# Substitutions in a minibinder against a winged helix-turn-helix protein

The target was a winged helix-turn-helix domain-containing protein from Gammaproteobacteria.

Target sequence: LTRHEFRLLQCLLAQPERVFSREQLLDAMGVAADAGYERSIDSHIKSVRAKLRVVAADAEPIQTHRGLGYRFSPGHSRCR

Starting binder: MSEEEKEALKTLRSFRRMIRSIKRARKKGGGSKKVERAARYLLRAILIVAEQRLRELERKGLSEDLRREYRELIREVRELL

Computed backbone of the complex, before any changes:
Amino acid sequence: LTRHEFRLLQCLLAQPERVFSREQLLDAMGVAADAGYERSIDSHIKSVRAKLRVVAADAEPIQTHRGLGYRFSPGHSRCR
Amino acid sequence: MSEEEKEALKTLRSFRRMIRSIKRARKKGGGSKKVERAARYLLRAILIVAEQRLRELERKGLSEDLRREYRELIREVRELL
Repeated sequence: LTRHEFRLLQCLLAQPERVFSREQLLDAMGVAADAGYERSIDSHIKSVRAKLRVVAADAEPIQTHRGLGYRFSPGHSRCR
Repeated sequence: MSEEEKEALKTLRSFRRMIRSIKRARKKGGGSKKVERAARYLLRAILIVAEQRLRELERKGLSEDLRREYRELIREVRELL
């Protein structure tokens, strides 16, 4: 619900299927890339995922790509 | 179809899916504050991105059909807010 979380969500929604690094997400949010803010990205992703699960429990549209970043993939299911 | 139009269509389909899920969650939730907060958060994000995409399509004179669909989606989102 913070301004940063909202801008993060907007960035991901605007370019589906694009993998954004933490640095690219920080840049889109308008904050300097440093270790403290990069950890904030993970926390913000967790918060956004929680909101998405409230409205669509079976969906997992935000995908983590280890070592690369995050991607919005609308239609990706949690079912594994 | 151009790459920009393909991306706009993909985004539009994504927003329609999200709106359907939001409507279902509101109906099932029966007025839950948690559901309403999540729904409004997501709807506001959809609105901002959809309006930006529509403006880009209009500025470049791309696909009248997509522009119409985006206008309809934007109207629907505003009614749901």

All structures and binding effects here were computed, not measured, and may be mistaken.

## 1. Position 53

Substituting R to Y at position 53, in binder helix 2, gave a design that greatly underperformed the start, the first baseline, in silico. R53 had hydrogen-bonded to the backbone of target A14, whereas the variant had no reliable pose. A rigid ring probably could not reproduce arginine's flexible reach.

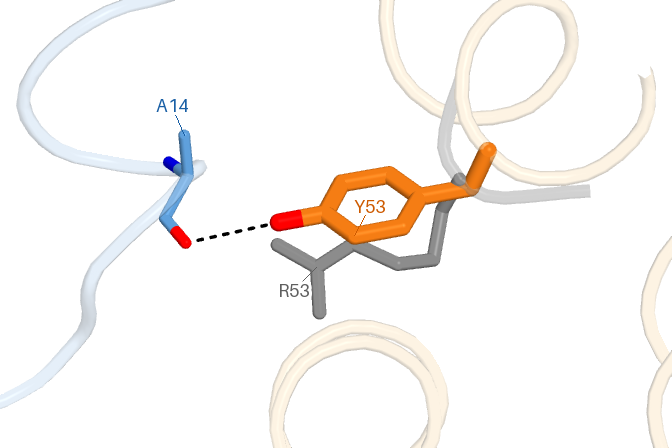
R to Y at position 53 beside target A14, with the old side chain gray, the new one orange and target residues blue. The close-ups each come from a single predicted structure, whose polar contacts are dashed; the text follows the consensus of the predictions, so the two can differ.

## 2. Positions 10, 15 and 37

With K to L at position 10 and F to L at 15 in helix 1, plus R to I at 37 in helix 2, predicted affinity was lower. K10 had rested on target P16 and F15 on target L13, but the leucines only grazed them. Position 37 remained unengaged. Looser packing may have outweighed a new hydrogen bond from binder Y41 to the target's F6 backbone.

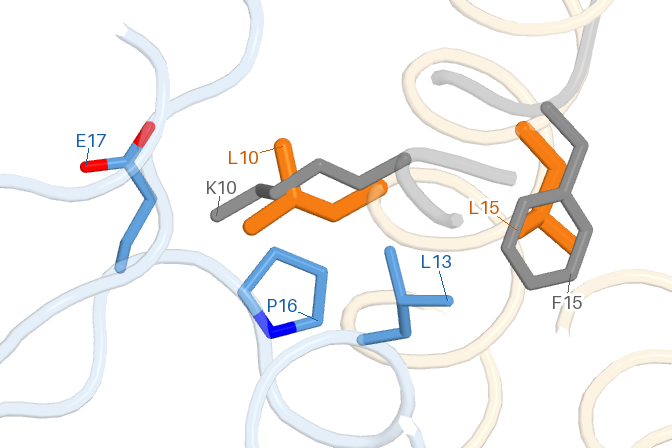
K to L at 10 and F to L at 15, with target L13, P16 and E17.

## 3. Positions 10, 42 and 46

This design combined K to S at position 10 with L to Y at 42 and I to L at 46, both in helix 2, and was predicted to bind more weakly. The short serine gave up target P16. Y42 added target L9 to its partners L52 and V55, while position 46 still only brushed target L13. Binder M18 lost L13, perhaps displaced by the bulkier tyrosine.

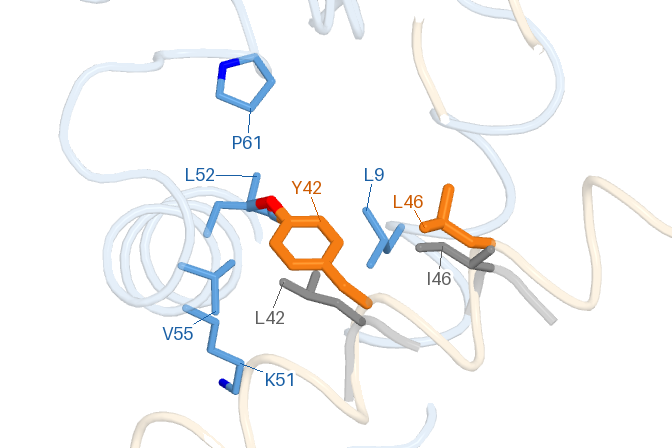
L to Y at 42 and I to L at 46, with target L9, L52 and V55.

## 4. Positions 11, 38 and 39

T to I at position 11 in helix 1, with A to L at 38 and A to V at 39 in helix 2, gave much lower predicted affinity. A38 had fitted against target K51 and V54, while the other two residues lay at the fringe. No dependable pose emerged, possibly because larger side chains held the helices apart.

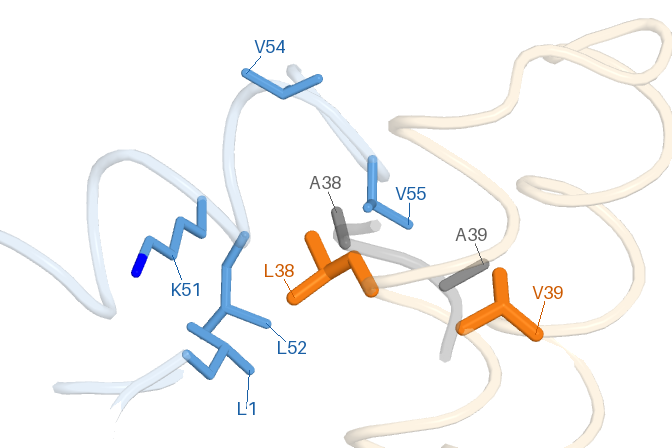
A to L at 38 and A to V at 39, with target K51, V54 and V55.

## 5. Position 15

Alone, F to N at position 15 underperformed the baseline in silico by a wide margin. The ring had covered target L13, and with a small polar amide instead, the binder could not be placed with confidence. Lost hydrophobic packing was a plausible cause, at least in this sequence.

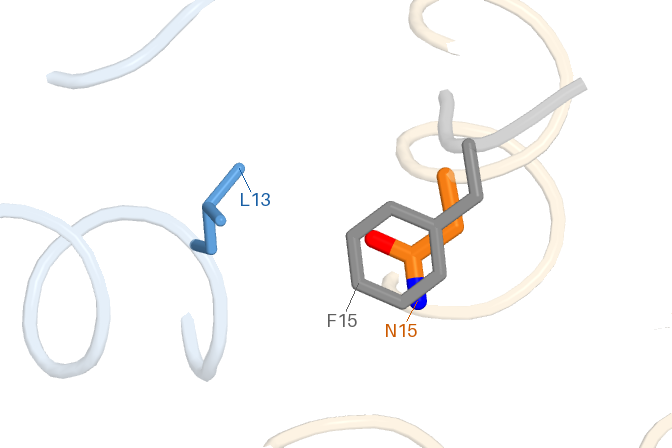
F to N at 15, with target L13.

## 6. Positions 15, 21 and 41

F to N at position 15, now joined by S to Q at 21 in helix 1 and Y to F at 41 in helix 2, was predicted to bind more tightly. This became the baseline.

N15 made no lasting contact, but Q21 settled on target A56, which serine had hardly reached. F41 lacked tyrosine's hydrogen bond to the target's E5 backbone, yet packed among target T2, E5, F6, L9 and K51. One or both added substitutions apparently more than compensated for N15.

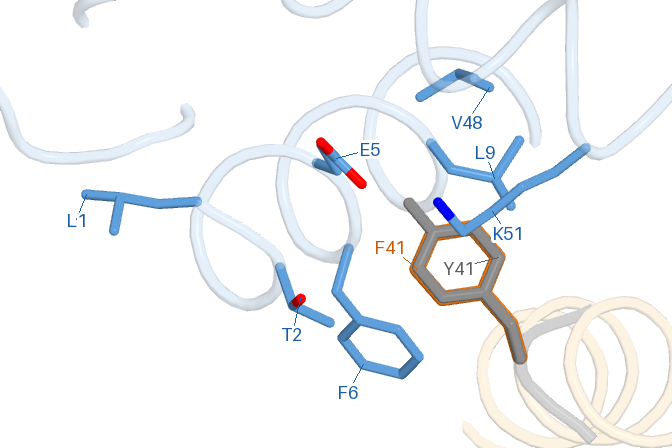
Y to F at 41, with target T2, E5, F6, L9 and K51.

## 7. Positions 3, 41 and 42

Predicted affinity was about the same after E to P at position 3 in helix 1, F to E at 41 and L to I at 42, so the baseline stood. Position 3 stayed out of contact, and I42 kept target L52 and V55. E41 gave up the packing on target F6 and L9 but formed a salt bridge with target K51 and a hydrogen bond to the L1 backbone. These polar bonds may have offset the missing ring.

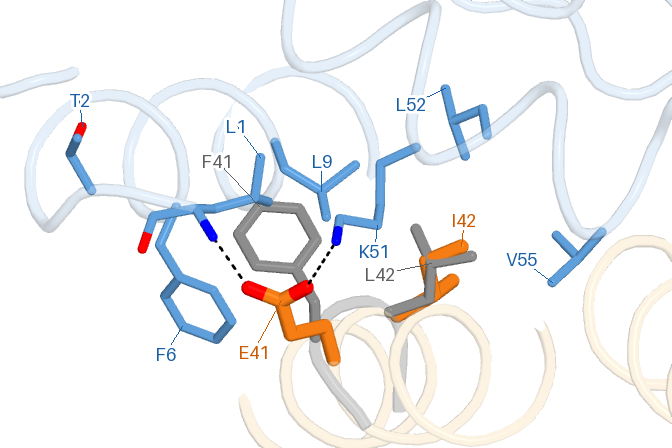
F to E at 41 and L to I at 42, with target L1, K51, L52 and V55.

## 8. Positions 21, 42 and 46

A design with Q to M at position 21, L to Y at 42 and I to L at 46 was predicted to bind far more weakly. Q21 had lain on target A56 and L42 on target L52 and V55, but the variant's pose was uncertain. The pair Y42 and L46 also featured in design 3, suggesting a poor fit, although neither was tested alone.

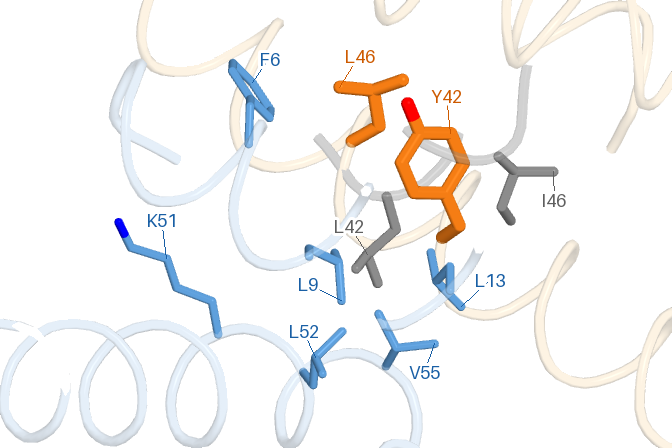
L to Y at 42 and I to L at 46, with target L13, L52 and V55.

## 9. Positions 14, 41 and 45

Combining S to T at position 14 in helix 1 with F to M at 41 and A to K at 45 in helix 2 lowered predicted affinity sharply. S14 had adjoined target P74, and both F41 and A45 had met target F6 and L9. No convincing pose remained. A long, charged lysine against that hydrophobic patch was a likely contributor.

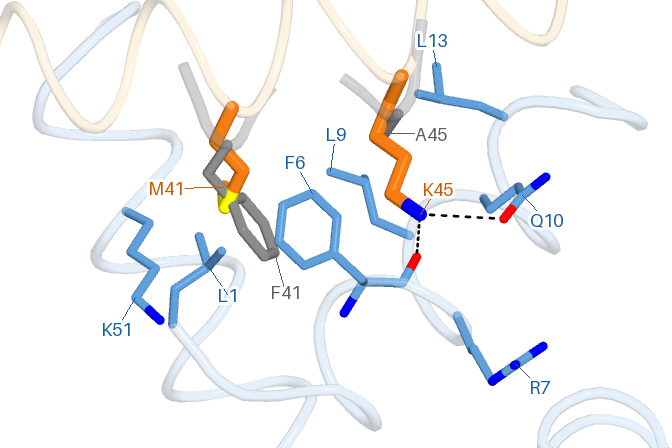
A to K at 45 and F to M at 41, with target F6, L9 and K51.

## 10. Position 21

The single substitution Q to Y at position 21 far outperformed the baseline in silico and was carried forward. Where glutamine had packed only on target A56, tyrosine also reached A59 and hydrogen-bonded to the backbone of P74. A rigid ring tipped with a hydroxyl seemed well suited to bridging these target loops. Meanwhile, binder S14 gained target P16, and binder M18 shifted from target L13 to P74.

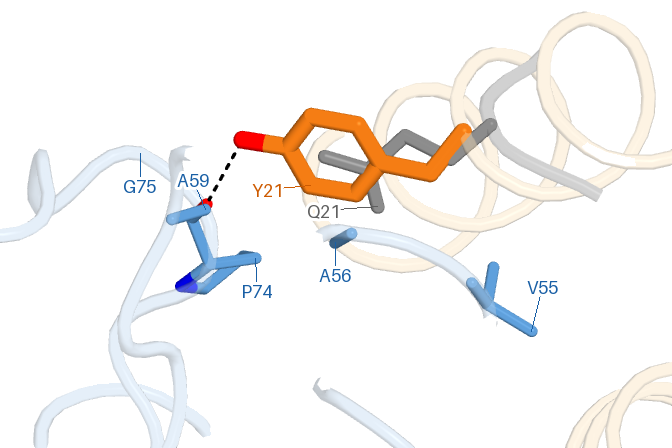
Q to Y at 21, with target A56, A59 and P74.

## 11. Positions 25, 46 and 49

With A to L at position 25 in helix 1, and I to P at 46 and V to Y at 49 in helix 2, the design underperformed badly in silico. A25 had touched target V55, and V49 had nestled against target Q10, L13 and A14. The modelled pose became unreliable. Proline may have disrupted the helix, and the larger residues may have crowded the interface.

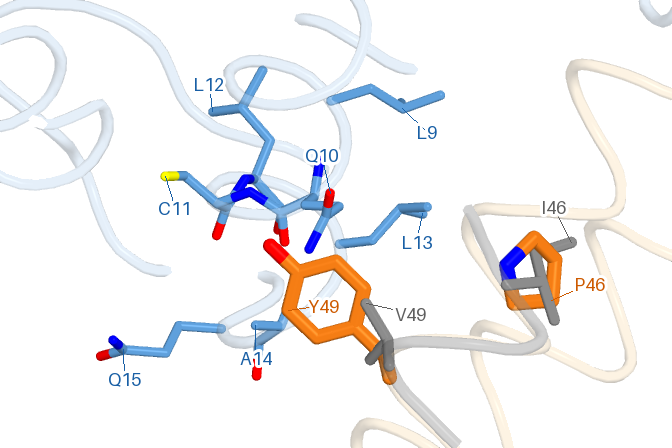
V to Y at 49 and I to P at 46, laid onto the earlier pose, with target Q10, L13 and A14.

## 12. Positions 11, 18 and 46

T to Y at position 11 and M to V at 18 in helix 1, together with I to Y at 46, left predicted affinity far lower. Both tyrosines packed on target L13, but T11's hydrogen bond to the target's A14 backbone vanished, as did M18's contacts with target F72 and P74. The added aromatic bulk apparently did not make up for these losses.

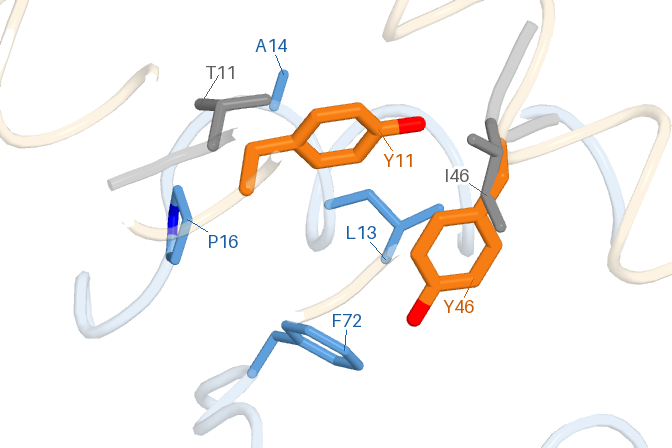
T to Y at 11 and I to Y at 46, with target L13 and A14.

## 13. Positions 38, 42 and 44

Three helix 2 substitutions, A to S at position 38, L to I at 42 and R to S at 44, raised predicted affinity and formed the new baseline. S38 added target K51 to V54, I42 kept target L52 and V55 but released L9, and S44 stayed against target F6. Binder T11 also gained target P16. These modest shifts did not reveal which substitution helped.

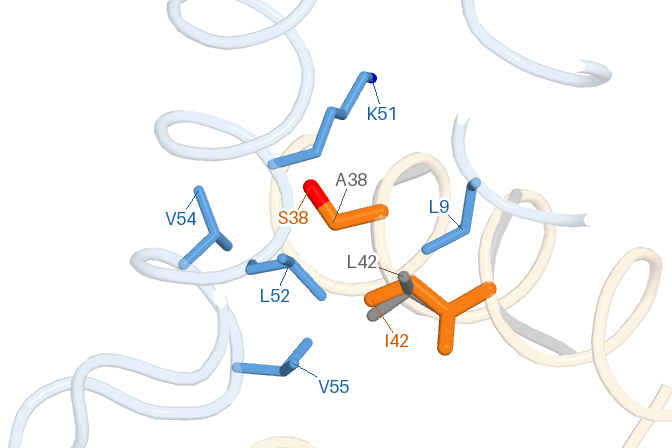
L to I at 42 and A to S at 38, with target K51, L52, V54 and V55.

## 14. Position 18

By itself, M to V at position 18 performed about as well as the baseline in silico and was not retained. Valine kept target F72 but lost P74, and binder T11 slipped off target P16. A shorter hydrophobic residue thus seemed sufficient, hinting that design 12 had suffered mainly from its tyrosines.

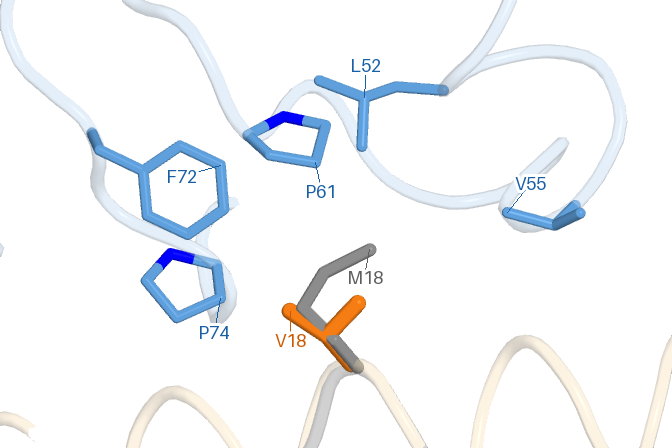
M to V at 18, with target F72 and P74.

## 15. Positions 35, 39 and 41

The helix 2 substitutions V to W at position 35, A to V at 39 and F to L at 41 were together predicted to weaken binding greatly. V35 had rested on target V54, A39 near target V55, and F41 across target L1, E5, F6, L9 and K51. The variant had no trustworthy pose. Tryptophan may have been too large, and leucine offered neither a ring nor a charge.

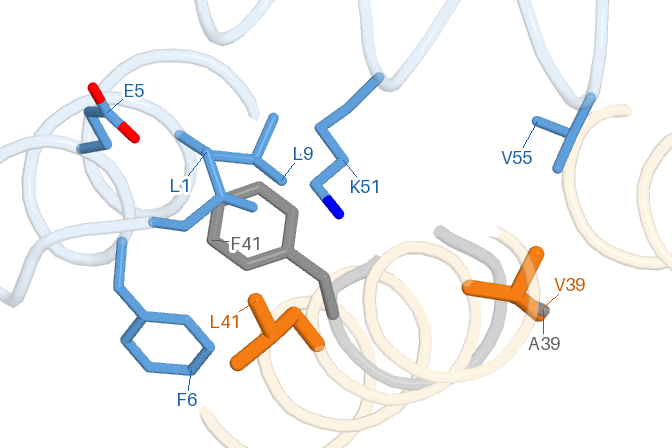
F to L at 41 and A to V at 39, laid onto the earlier pose, with target F6, L9, K51 and V55.

## 16. Positions 14, 38 and 49

After S to V at position 14, S to Q at 38 and V to I at 49, the design strongly underperformed in silico. Yet V14 added target F72 to P16 and P74, and the other two residues kept their partners. The contacts did not explain the decline, though all three side chains had grown.

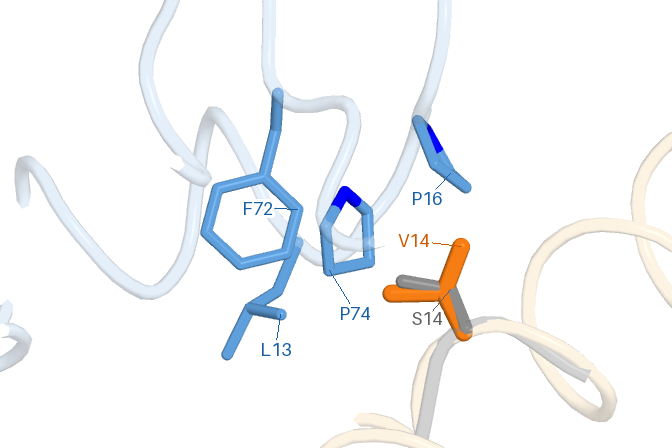
S to V at 14, with target P16, F72 and P74.

## 17. Positions 35, 38 and 41

Predicted affinity fell steeply with V to A at position 35, S to E at 38 and F to I at 41. The original residues had lined the target helices around V54, K51 and F6, and no clear pose survived their replacement. Any attraction between E38 and target K51 seemingly failed to offset reduced packing or crowding.

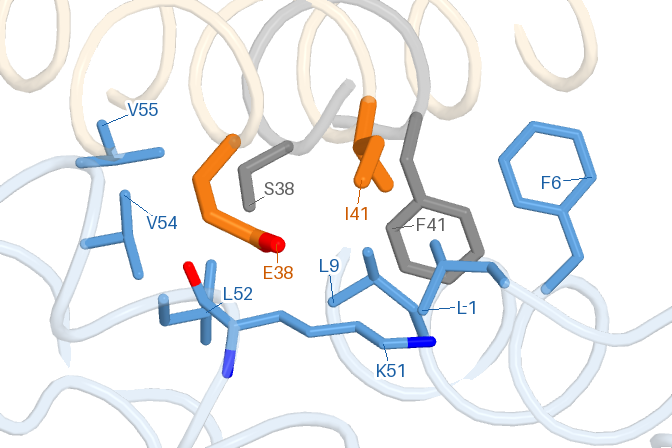
F to I at 41 and S to E at 38, with target F6, L9, K51 and V54.

## 18. Position 18

With M to S at position 18, the design was predicted to bind more weakly. Serine scarcely reached target F72 and lost P74, while binder Y21 lost its hydrogen bond to the P74 backbone. Since valine had been tolerated, this site probably needed some hydrophobic bulk, perhaps partly to support Y21.

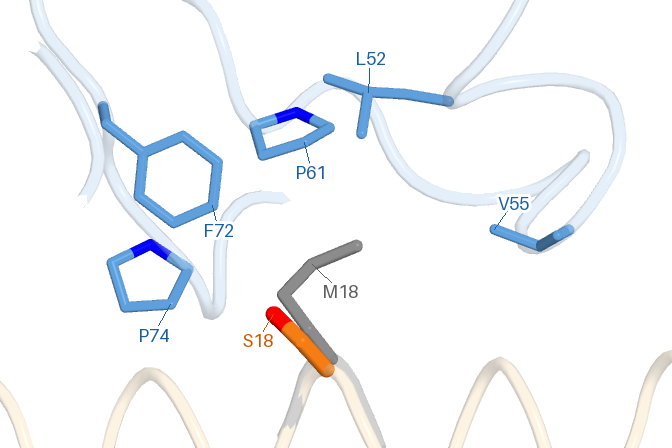
M to S at 18, with target F72 and P74.

## 19. Positions 14, 25 and 49

S to L at position 14, A to V at 25 and V to F at 49 produced much lower predicted affinity. The compact originals had fitted against target P16 and P74, V55, and Q10, L13 and A14, respectively. The enlarged variant could not be positioned reliably, again suggesting limited room.

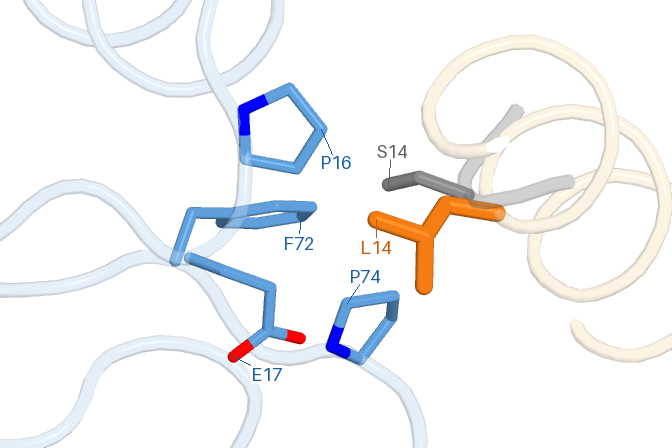
S to L at 14, laid onto the earlier pose, with target P16, F72 and P74.

## The resulting binder

Design 13 was the best overall, with a confidently modelled interface and far higher predicted affinity than the start. It carried F to N at position 15, S to Y at 21, A to S at 38, Y to F at 41, L to I at 42 and R to S at 44.

Final binder: MSEEEKEALKTLRSNRRMIRYIKRARKKGGGSKKVERSARFILSAILIVAEQRLRELERKGLSEDLRREYRELIREVRELL

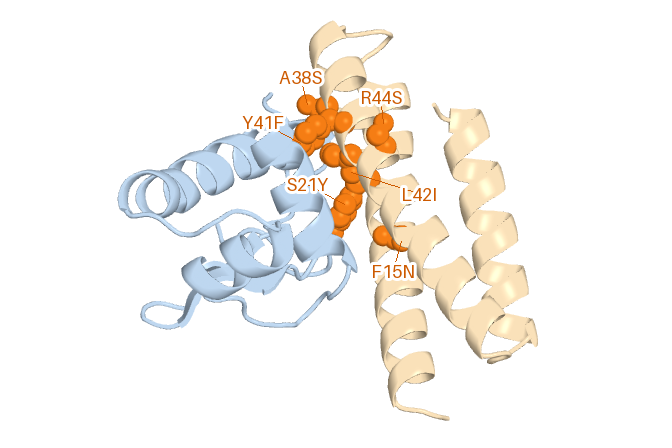
The whole final complex, with the target pale blue, the binder pale orange and side chains that differ from the start as orange spheres.

## What the predictions favored

On binder helix 1, the predictions most clearly favored Y21, lying on target A56 and A59 and hydrogen-bonding to the P74 backbone. Position 18 needed a hydrophobic residue, M or V, against target F72. On helix 2, they favored F41 over target F6 and L9, with E beside target K51 a possible alternative, and an aliphatic I or L at 42 against target L52 and V55. Binder R53 and T11 supplied hydrogen bonds to the target's A14 backbone.

Elsewhere the predictions favored compact side chains: S14, A25, S38, A45 and V49. Designs that enlarged these, placed Y at 42, or put M, L or I at 41 all underperformed in silico, although always alongside other substitutions. The most direct warnings, from single substitutions, were against Y at 53, S at 18, and N at 15 without compensating changes.